# Design review: a helical minibinder for a Hydrogenophaga DUF1090 protein

Target, a DUF1090 domain-containing protein from Hydrogenophaga: MKRFLSLAAAAALCTQLAFAANEPTTAAAPLKGCAAKVASIENELIIAKSKGQTRKVKGLEEALGAAQKCDDQSLLAEREKKVRDATDKVGERDKELKEEVREGKKKDITKARKKLAEAQKELTAAKAELQR

Starting design, a 73-residue minibinder: SKKIIELETLIETLQAQLSALYGQIAELVAKYKKSGGKEKEKTLKQMEAAADTQQMLNEMISEAPSELAEELN

Backbone model:
């Protein structure tokens, strides 16, 4: 079932879900980085308080305190480093795959291909974090 | 490759929707803090719906790289 939630199905669901959160009229200014973290934590904190979830409230208050000290330059630098590191790893895995294709057995080629796919997954996830 | 570019474009679209949702959440939080009575209760329900949408968008963004990487192999 989850394997049939392909990229096309995900895009269709995303469009429908985006409109379900609010009335479709006035767009708020988009938020990213530290401001988005604060807004998200404040939202969850208010909801948790309304439900009397005392332990969750305590954790969210601590998270809010940390998020209010967030620095956008430091956040970006950390995310850019992750992209650089993931890019280097993809390069390493690609080189290893080419070596196995030239000289390796089918089992070793398959293993090297899986390692490259996992490195690519990490790179794509790191690039996605740049936009958060 | 073209499949990676398509994945990155999908993720960019989802991130844009998430960024817009965070803007709406900030407005809902501000409205909640300044309102009372029925308006406060209505705003809280909207905040809960926004949190559910945020979770679903985050799950889609988190799962998309894994699904494409598996299909490329």
């Amino acid at each position: 079932m989850k394997r049939f939630l392909s990229l096309a199905a995900a895009a269709a669901l995303c469009t429908q879900l985006a409109f379900a959160a609010n009335e479709p009229t006035t767009a708020a200014a988009p938020l990213k980085g530290c401001a988005a973290k604060v807004a998200s934590i404040e939202n969850e904190l208010i909801i948790a308080k309304s439900k009397g979830q005392t332990r969750k409230v305590k954790g969210l208050e601590e998270a809010l305190g940390a998020a209010q000290k967030c620095d956008d330059q430091s956040l970006l630098a950390e995310r850019e480093k992750k992209v650089r590191d993931a890019t280097d790893k993809v390069g390493e895995r690609d080189k290893e795959l080419k070596e196995e294709v030239r000289e390796g057995k089918k089992k070793d080629i398959t293993k090297a291909r899986k390692k490259l796919a996992e490195a690519q997954k990490e790179l794509t996830a790191a690039k996605a974090e740049l936009q958060r | 490759s073209k499949k990676i570019i398509e994945l990155e474009t999908l993720i960019e679209t989802l991130q844009a929707q998430l960024s817009a949702l965070y803007g709406q959440i900030a407005e809902l939080v501000a409205k909640y803090k300044k309102s009372g009575g029925k308006e406060k209760e209505k705003t809280l329900k909207q905040m809960e719906a926004a949190a559910d949408t945020q979770q679903m968008l985050n799950e889609m963004i988190s799962e998309a790289p894994s699904e494409l990487a598996e299909e490329l192999n």

The binder's two helices met the target's hydrophobic N-terminal stretch, the loop around Leu31, the helix spanning Ala36 to Ser50, and the C-terminal helix. All structures and outcomes came from computational prediction, and none was measured. Each replacement was made in the best design so far, called the template, and compared with it.

## Trial 1: A26E

Ala26, in the binder's first helix, only grazed target Leu31 and Ala39. With A26E, predicted target engagement was comparable to the template's. The glutamate rested against Leu31, as did binder Tyr22, while binder Ile4 lost target Gln120. These small changes may have offset each other.

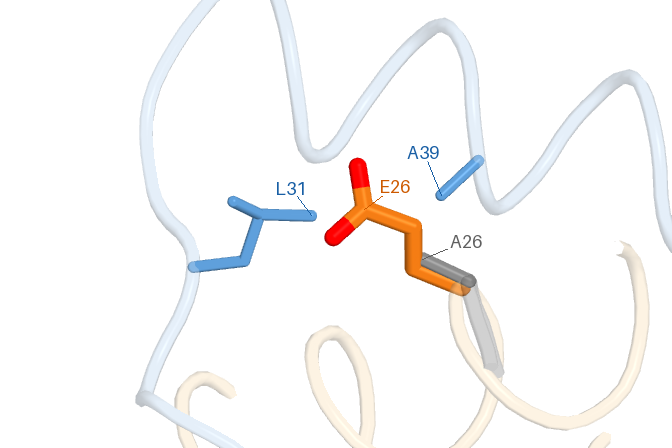
A26E near target Leu31 and Ala39, with the old side chain in gray, the new one in orange and target residues in blue. These views use one predicted model apiece and draw its polar contacts as dashes; only those that persist from model to model count as bonds in the text.

## Trial 2: E71N

Glu71, late in the binder's second helix, made no lasting contact with the target. One would have expected the E71N variant to bind about as tightly as the template. Asparagine found no partner either, which probably explained why removing the charge mattered little.

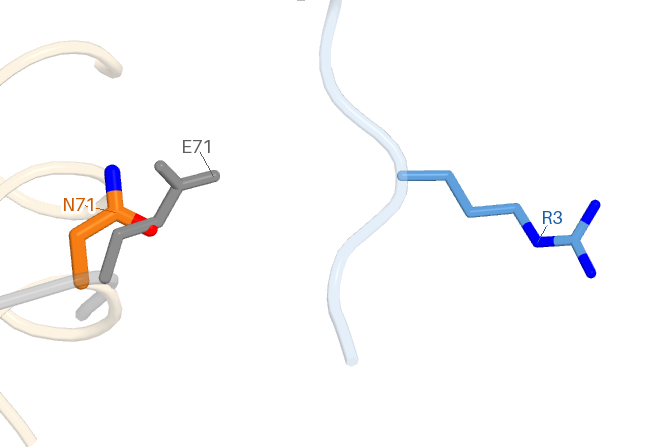
E71N, shown with target Arg3.

## Trial 3: Q15L

Gln15, in the binder's first helix, hydrogen-bonded to the backbone of target Ala128 and lay against Gln131. The model estimated that Q15L boosted binding, and the variant became the template.

Leucine gave up the hydrogen bond but nestled against both target residues. Elsewhere, binder Ser19 reached target Lys32, and binder Asn73 met Ala117 and hydrogen-bonded to Gln120. Binder Glu8 lost its salt bridge to Lys127, and Ile4 and Ile11 drew away from Gln120 and Ala128. A nonpolar side chain may have suited the alanine methyl and glutamine methylenes better than an amide, which is costly to strip of water. The wider rearrangement could also have contributed.

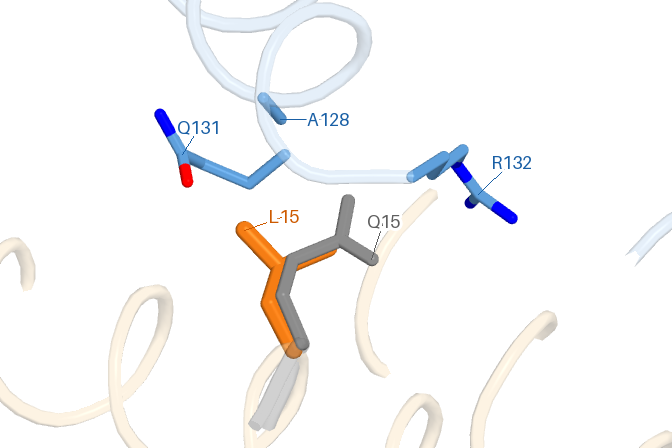
Q15L beside target Ala128, Gln131 and Arg132.

## Trial 4: M60Q

Met60, in the binder's second helix, lay against target Ala10 and Leu13. With M60Q in place, the design was predicted to match the template as a binder. Glutamine kept Leu13 but lost Ala10, and binder Ser66 settled against target Lys121. A polar side chain of similar length apparently covered enough of this hydrophobic patch.

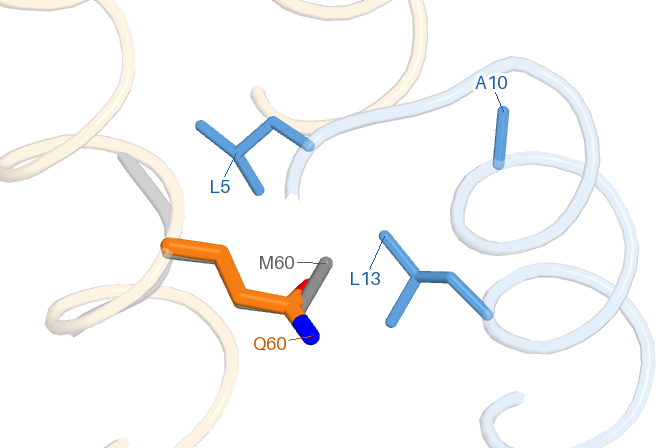
M60Q among target Leu5, Ala10 and Leu13.

## Trial 5: Y32H

Tyr32, in the binder's first helix, leaned on target Ile46. Y32H left computed engagement near the template's level. Histidine preserved that contact, although binder Met56 lost target Leu13. A smaller ring seemed sufficient to cover the isoleucine.

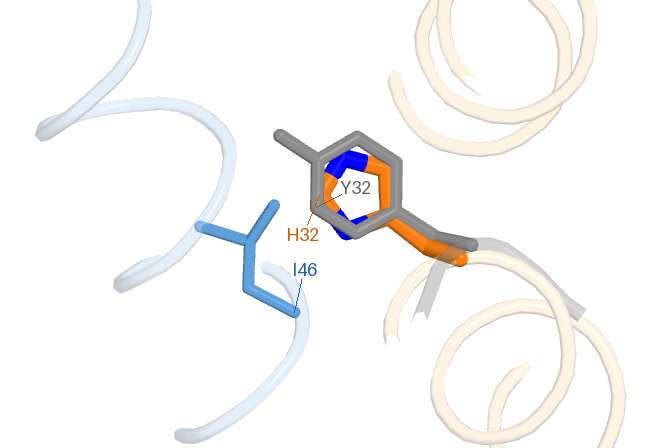
Y32H next to target Ile46.

## Trial 6: Q54E

Gln54, in the binder's second helix, hydrogen-bonded to target Ser40. The Q54E variant was expected to hold the target about as firmly as the template did. Glutamate, a good acceptor, kept the bond but placed a negative charge near target Glu44. Any benefit from the charged hydrogen bond may have been cancelled by repulsion.

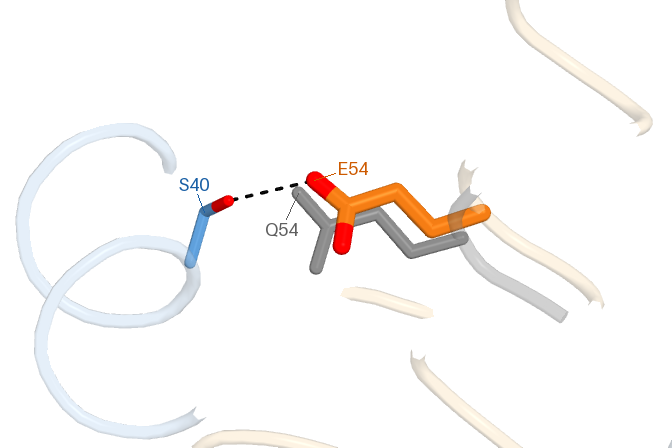
Q54E next to target Ser40.

## Trial 7: E70K

Glu70, near the binder's C-terminus, formed a salt bridge with target Arg3. By the model's estimate, E70K did not appreciably change binding. Lysine broke the bridge and made no persistent contact of its own. The pair probably contributed little, as is common for ion pairs near flexible chain ends.

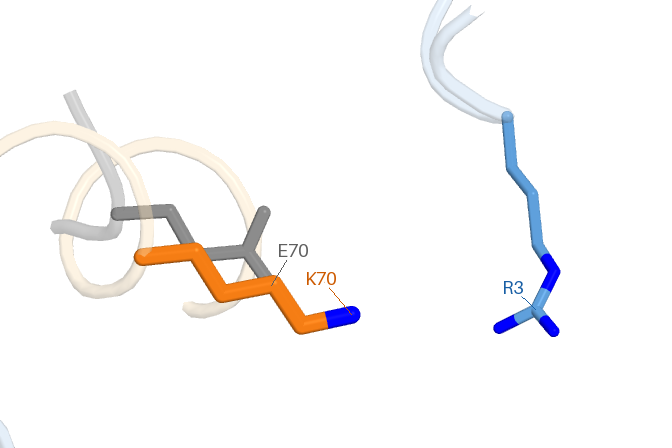
E70K, shown with target Arg3.

## Trial 8: G23N

Gly23, in the binder's first helix, lightly brushed target loop residues Ala28, Ala29 and Leu31. Against G23N, the template was predicted to remain the better binder, and it was retained.

Asparagine hydrogen-bonded to the backbone of Ala29 and Leu31 and pressed against Leu31. Binder Tyr22, Ser66 and Ala69 also gained contacts. However, binder Ser19 lost its backbone-to-backbone hydrogen bond with Leu31 and its contact with Lys32, and binder Glu27 lost Ala28. Glycine had probably left room for the loop to lie close, and the added side chain displaced it at a cost the new bonds did not repay.

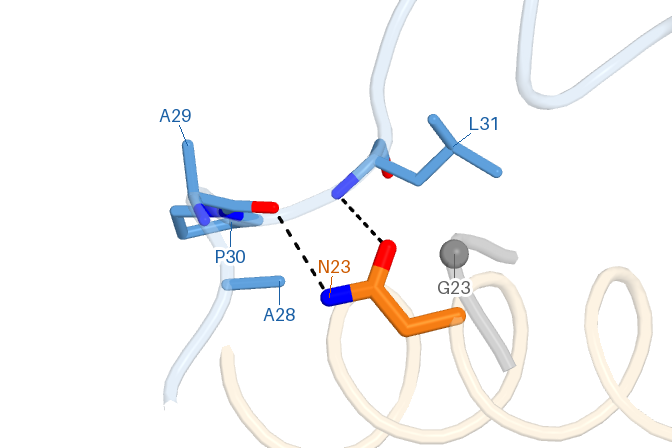
G23N beside target Ala28, Ala29, Pro30 and Leu31.

## Trial 9: M56Q

Met56, in the binder's second helix, rested on target Leu13. Modelled engagement with M56Q was similar to the template's. Glutamine only skimmed Leu13 and Gln16, suggesting that the methionine contact had been dispensable.

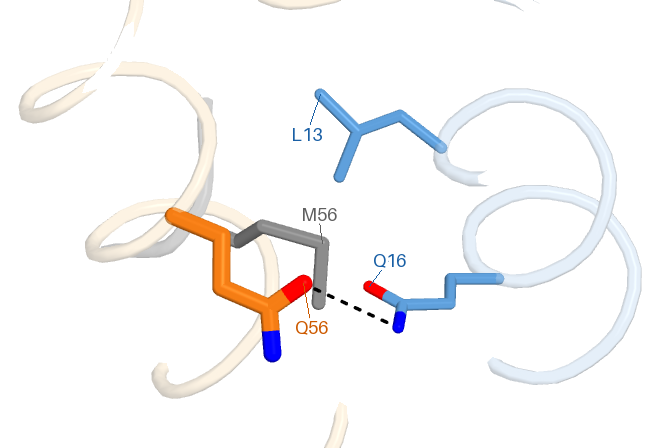
M56Q near target Leu13 and Gln16.

## Trial 10: P65T

Pro65, within the binder's second helix, sat against target Lys121, Thr124 and Ala125. The P65T variant was expected to bind more tightly than the template, and it took over that role, carrying Q15L with it.

Thr65 kept contact with Thr124 and hydrogen-bonded to it through its own backbone. Binder Ile61 gained target Arg132, and binder Ala69 shifted from Ala117 to Gln120. Hydrogen bonds from binder Ser66 to Lys121 and from Asn73 to Gln120 disappeared. Proline lacks a backbone NH and distorts helices, so replacing it may have let this segment sit better on the target's C-terminal helix. With no other residue tried here, the benefit of threonine could not be separated from that of losing proline.

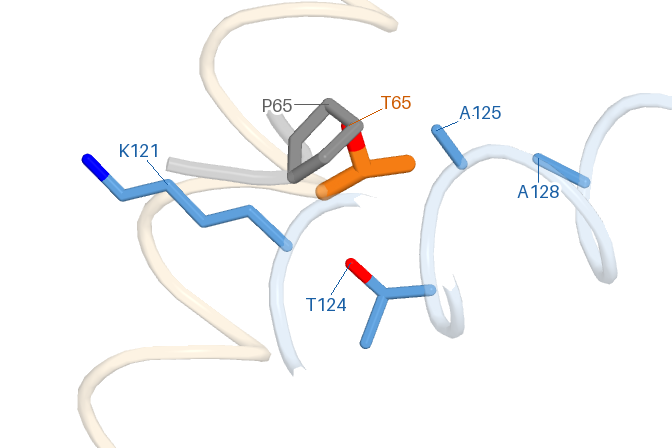
P65T beside target Lys121, Thr124, Ala125 and Ala128.

## Trial 11: M56I

In the new template, binder Met56 still lay on target Leu13. The model estimated essentially unchanged binding for M56I. The shorter, branched isoleucine had no consistent target contact, and binder Met60 lost target Leu5. Like the earlier glutamine, it suggested that little depended on position 56.

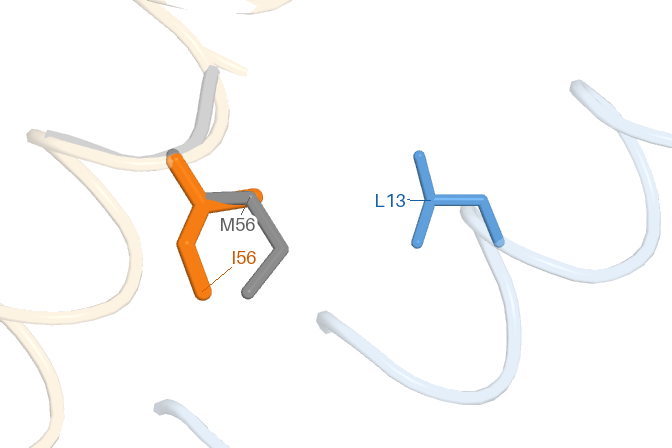
M56I, shown with target Leu13.

## Trial 12: I11V

Ile11, in the binder's first helix, by now made only glancing contact with target Ala128. A design carrying I11V was predicted to equal the template. Valine touched Ala128 just as lightly, so the missing carbon had probably buried little target surface.

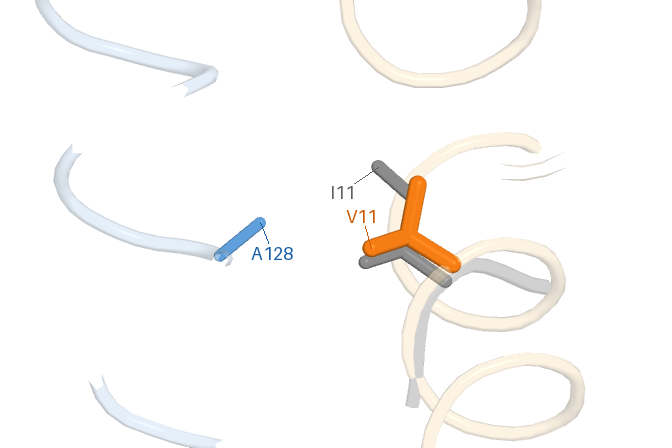
I11V near target Ala128.

## Trial 13: M60H

Binder Met60 now contacted target Leu5 and Leu13. With M60H, computed engagement stayed close to the template's. Histidine let go of Leu5 but kept Leu13. Methionine, glutamine and histidine all reached Leu13, so covering it may have been all this position needed to do.

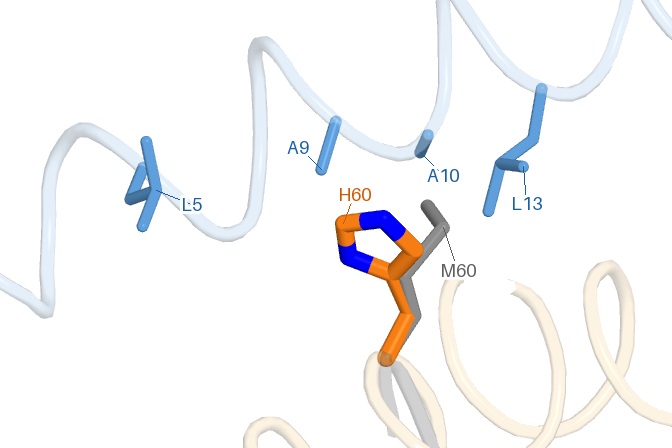
M60H among target Leu5, Ala9, Ala10 and Leu13.

## Trial 14: E63D

Glu63, in the binder's second helix, made only a faint contact with target Lys2. One would have expected the E63D variant to bind much as the template did. The shorter aspartate formed a salt bridge with target Arg3. As at position 70, pairing with this arginine seemed to be worth little.

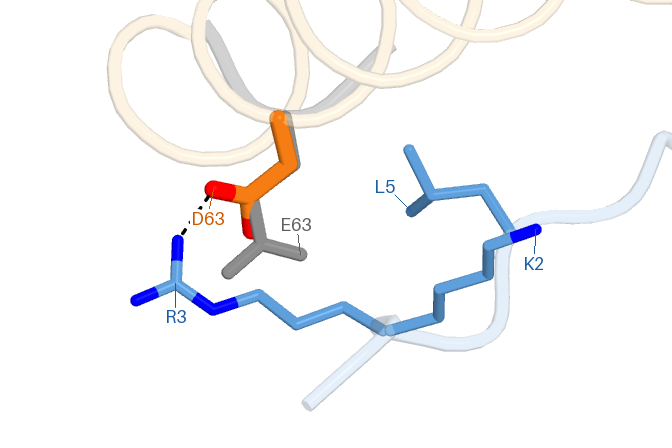
E63D near target Lys2, Arg3 and Leu5.

## Trial 15: E6D

Glu6, early in the binder's first helix, scarcely reached target Leu7. The model estimated no real change in binding from E6D. Aspartate fell short of the target, while binder Glu63 gained target Leu5. An acid grazing a leucine had presumably offered little to lose.

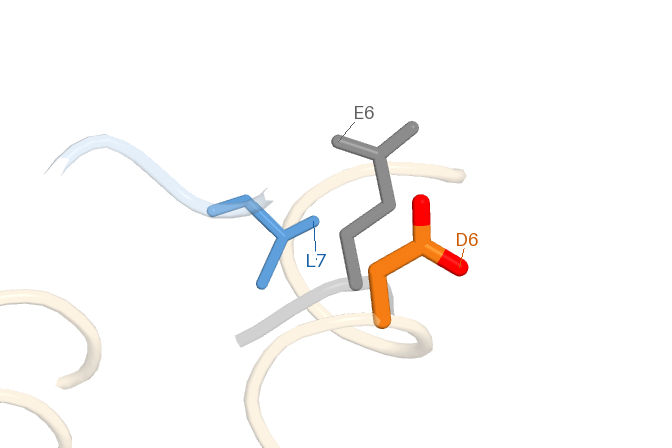
E6D, shown with target Leu7.

## Trial 16: E70Q

Binder Glu70 was still paired with target Arg3. With E70Q, the template was predicted to be matched as a binder. Glutamine held no regular contact, and a salt bridge appeared elsewhere between binder Lys31 and target Glu23. That gain may have compensated, but the earlier lysine result also suggested that the Arg3 bridge was expendable.

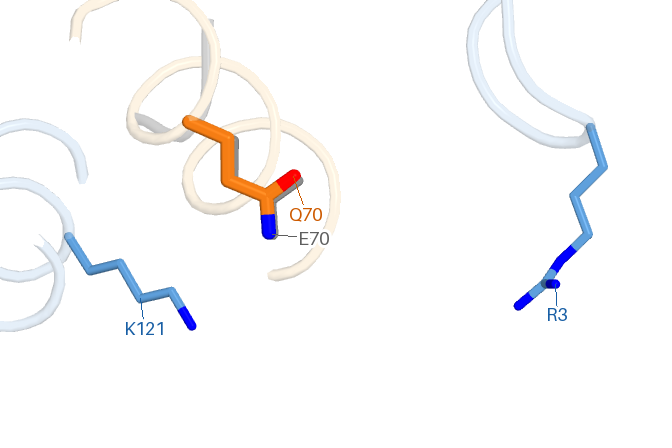
E70Q, shown with target Arg3 and Lys121.

## The final design

The best design combined Q15L and P65T. It was predicted to bind far better than the starting design, and its interface was modelled with confidence.

Final sequence: SKKIIELETLIETLLAQLSALYGQIAELVAKYKKSGGKEKEKTLKQMEAAADTQQMLNEMISEATSELAEELN

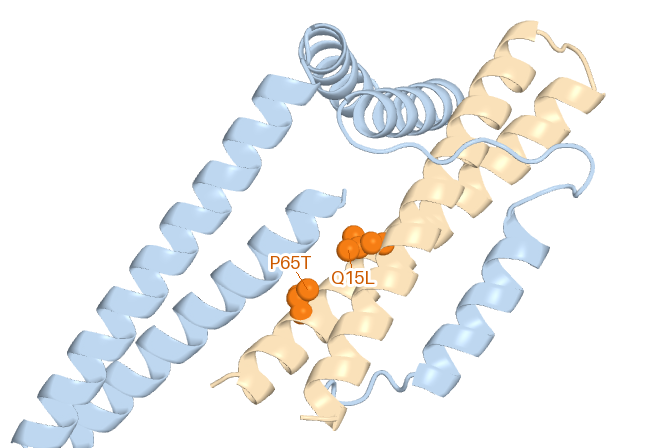
The final complex, with the target in pale blue, the binder in pale orange and side chains that differ from the start as orange spheres.

## What this target wants from a binder

The predictions favored changes facing the target's C-terminal helix: a nonpolar leucine at binder position 15, against Ala128 and Gln131, and threonine over proline at 65, against Thr124. At the target loop, they favored glycine at binder position 23, which seemed to leave room for Ser19 to pair with the Leu31 backbone.

Much of the remaining modelled interface was hydrophobic. Binder Tyr22, Ile25, Val29, Leu44 and Met47 covered the target helix from Ala36 to Ser50, while Leu10 and Leu57 met the N-terminal stretch. Binder Lys33 paired with target Glu42. These positions were never varied, so their individual importance remained untested.

Binder position 32 accepted either ring tried against Ile46, position 54 an amide or acid toward Ser40, and position 60 any of the tested side chains, all of which reached Leu13. Positions 6, 11, 26, 56, 63, 70 and 71 tolerated their replacements, and salt bridges to target Arg3 brought no clear predicted benefit. The predictions argued against proline at 65 and against crowding the Leu31 loop from position 23, even with a side chain that added hydrogen bonds.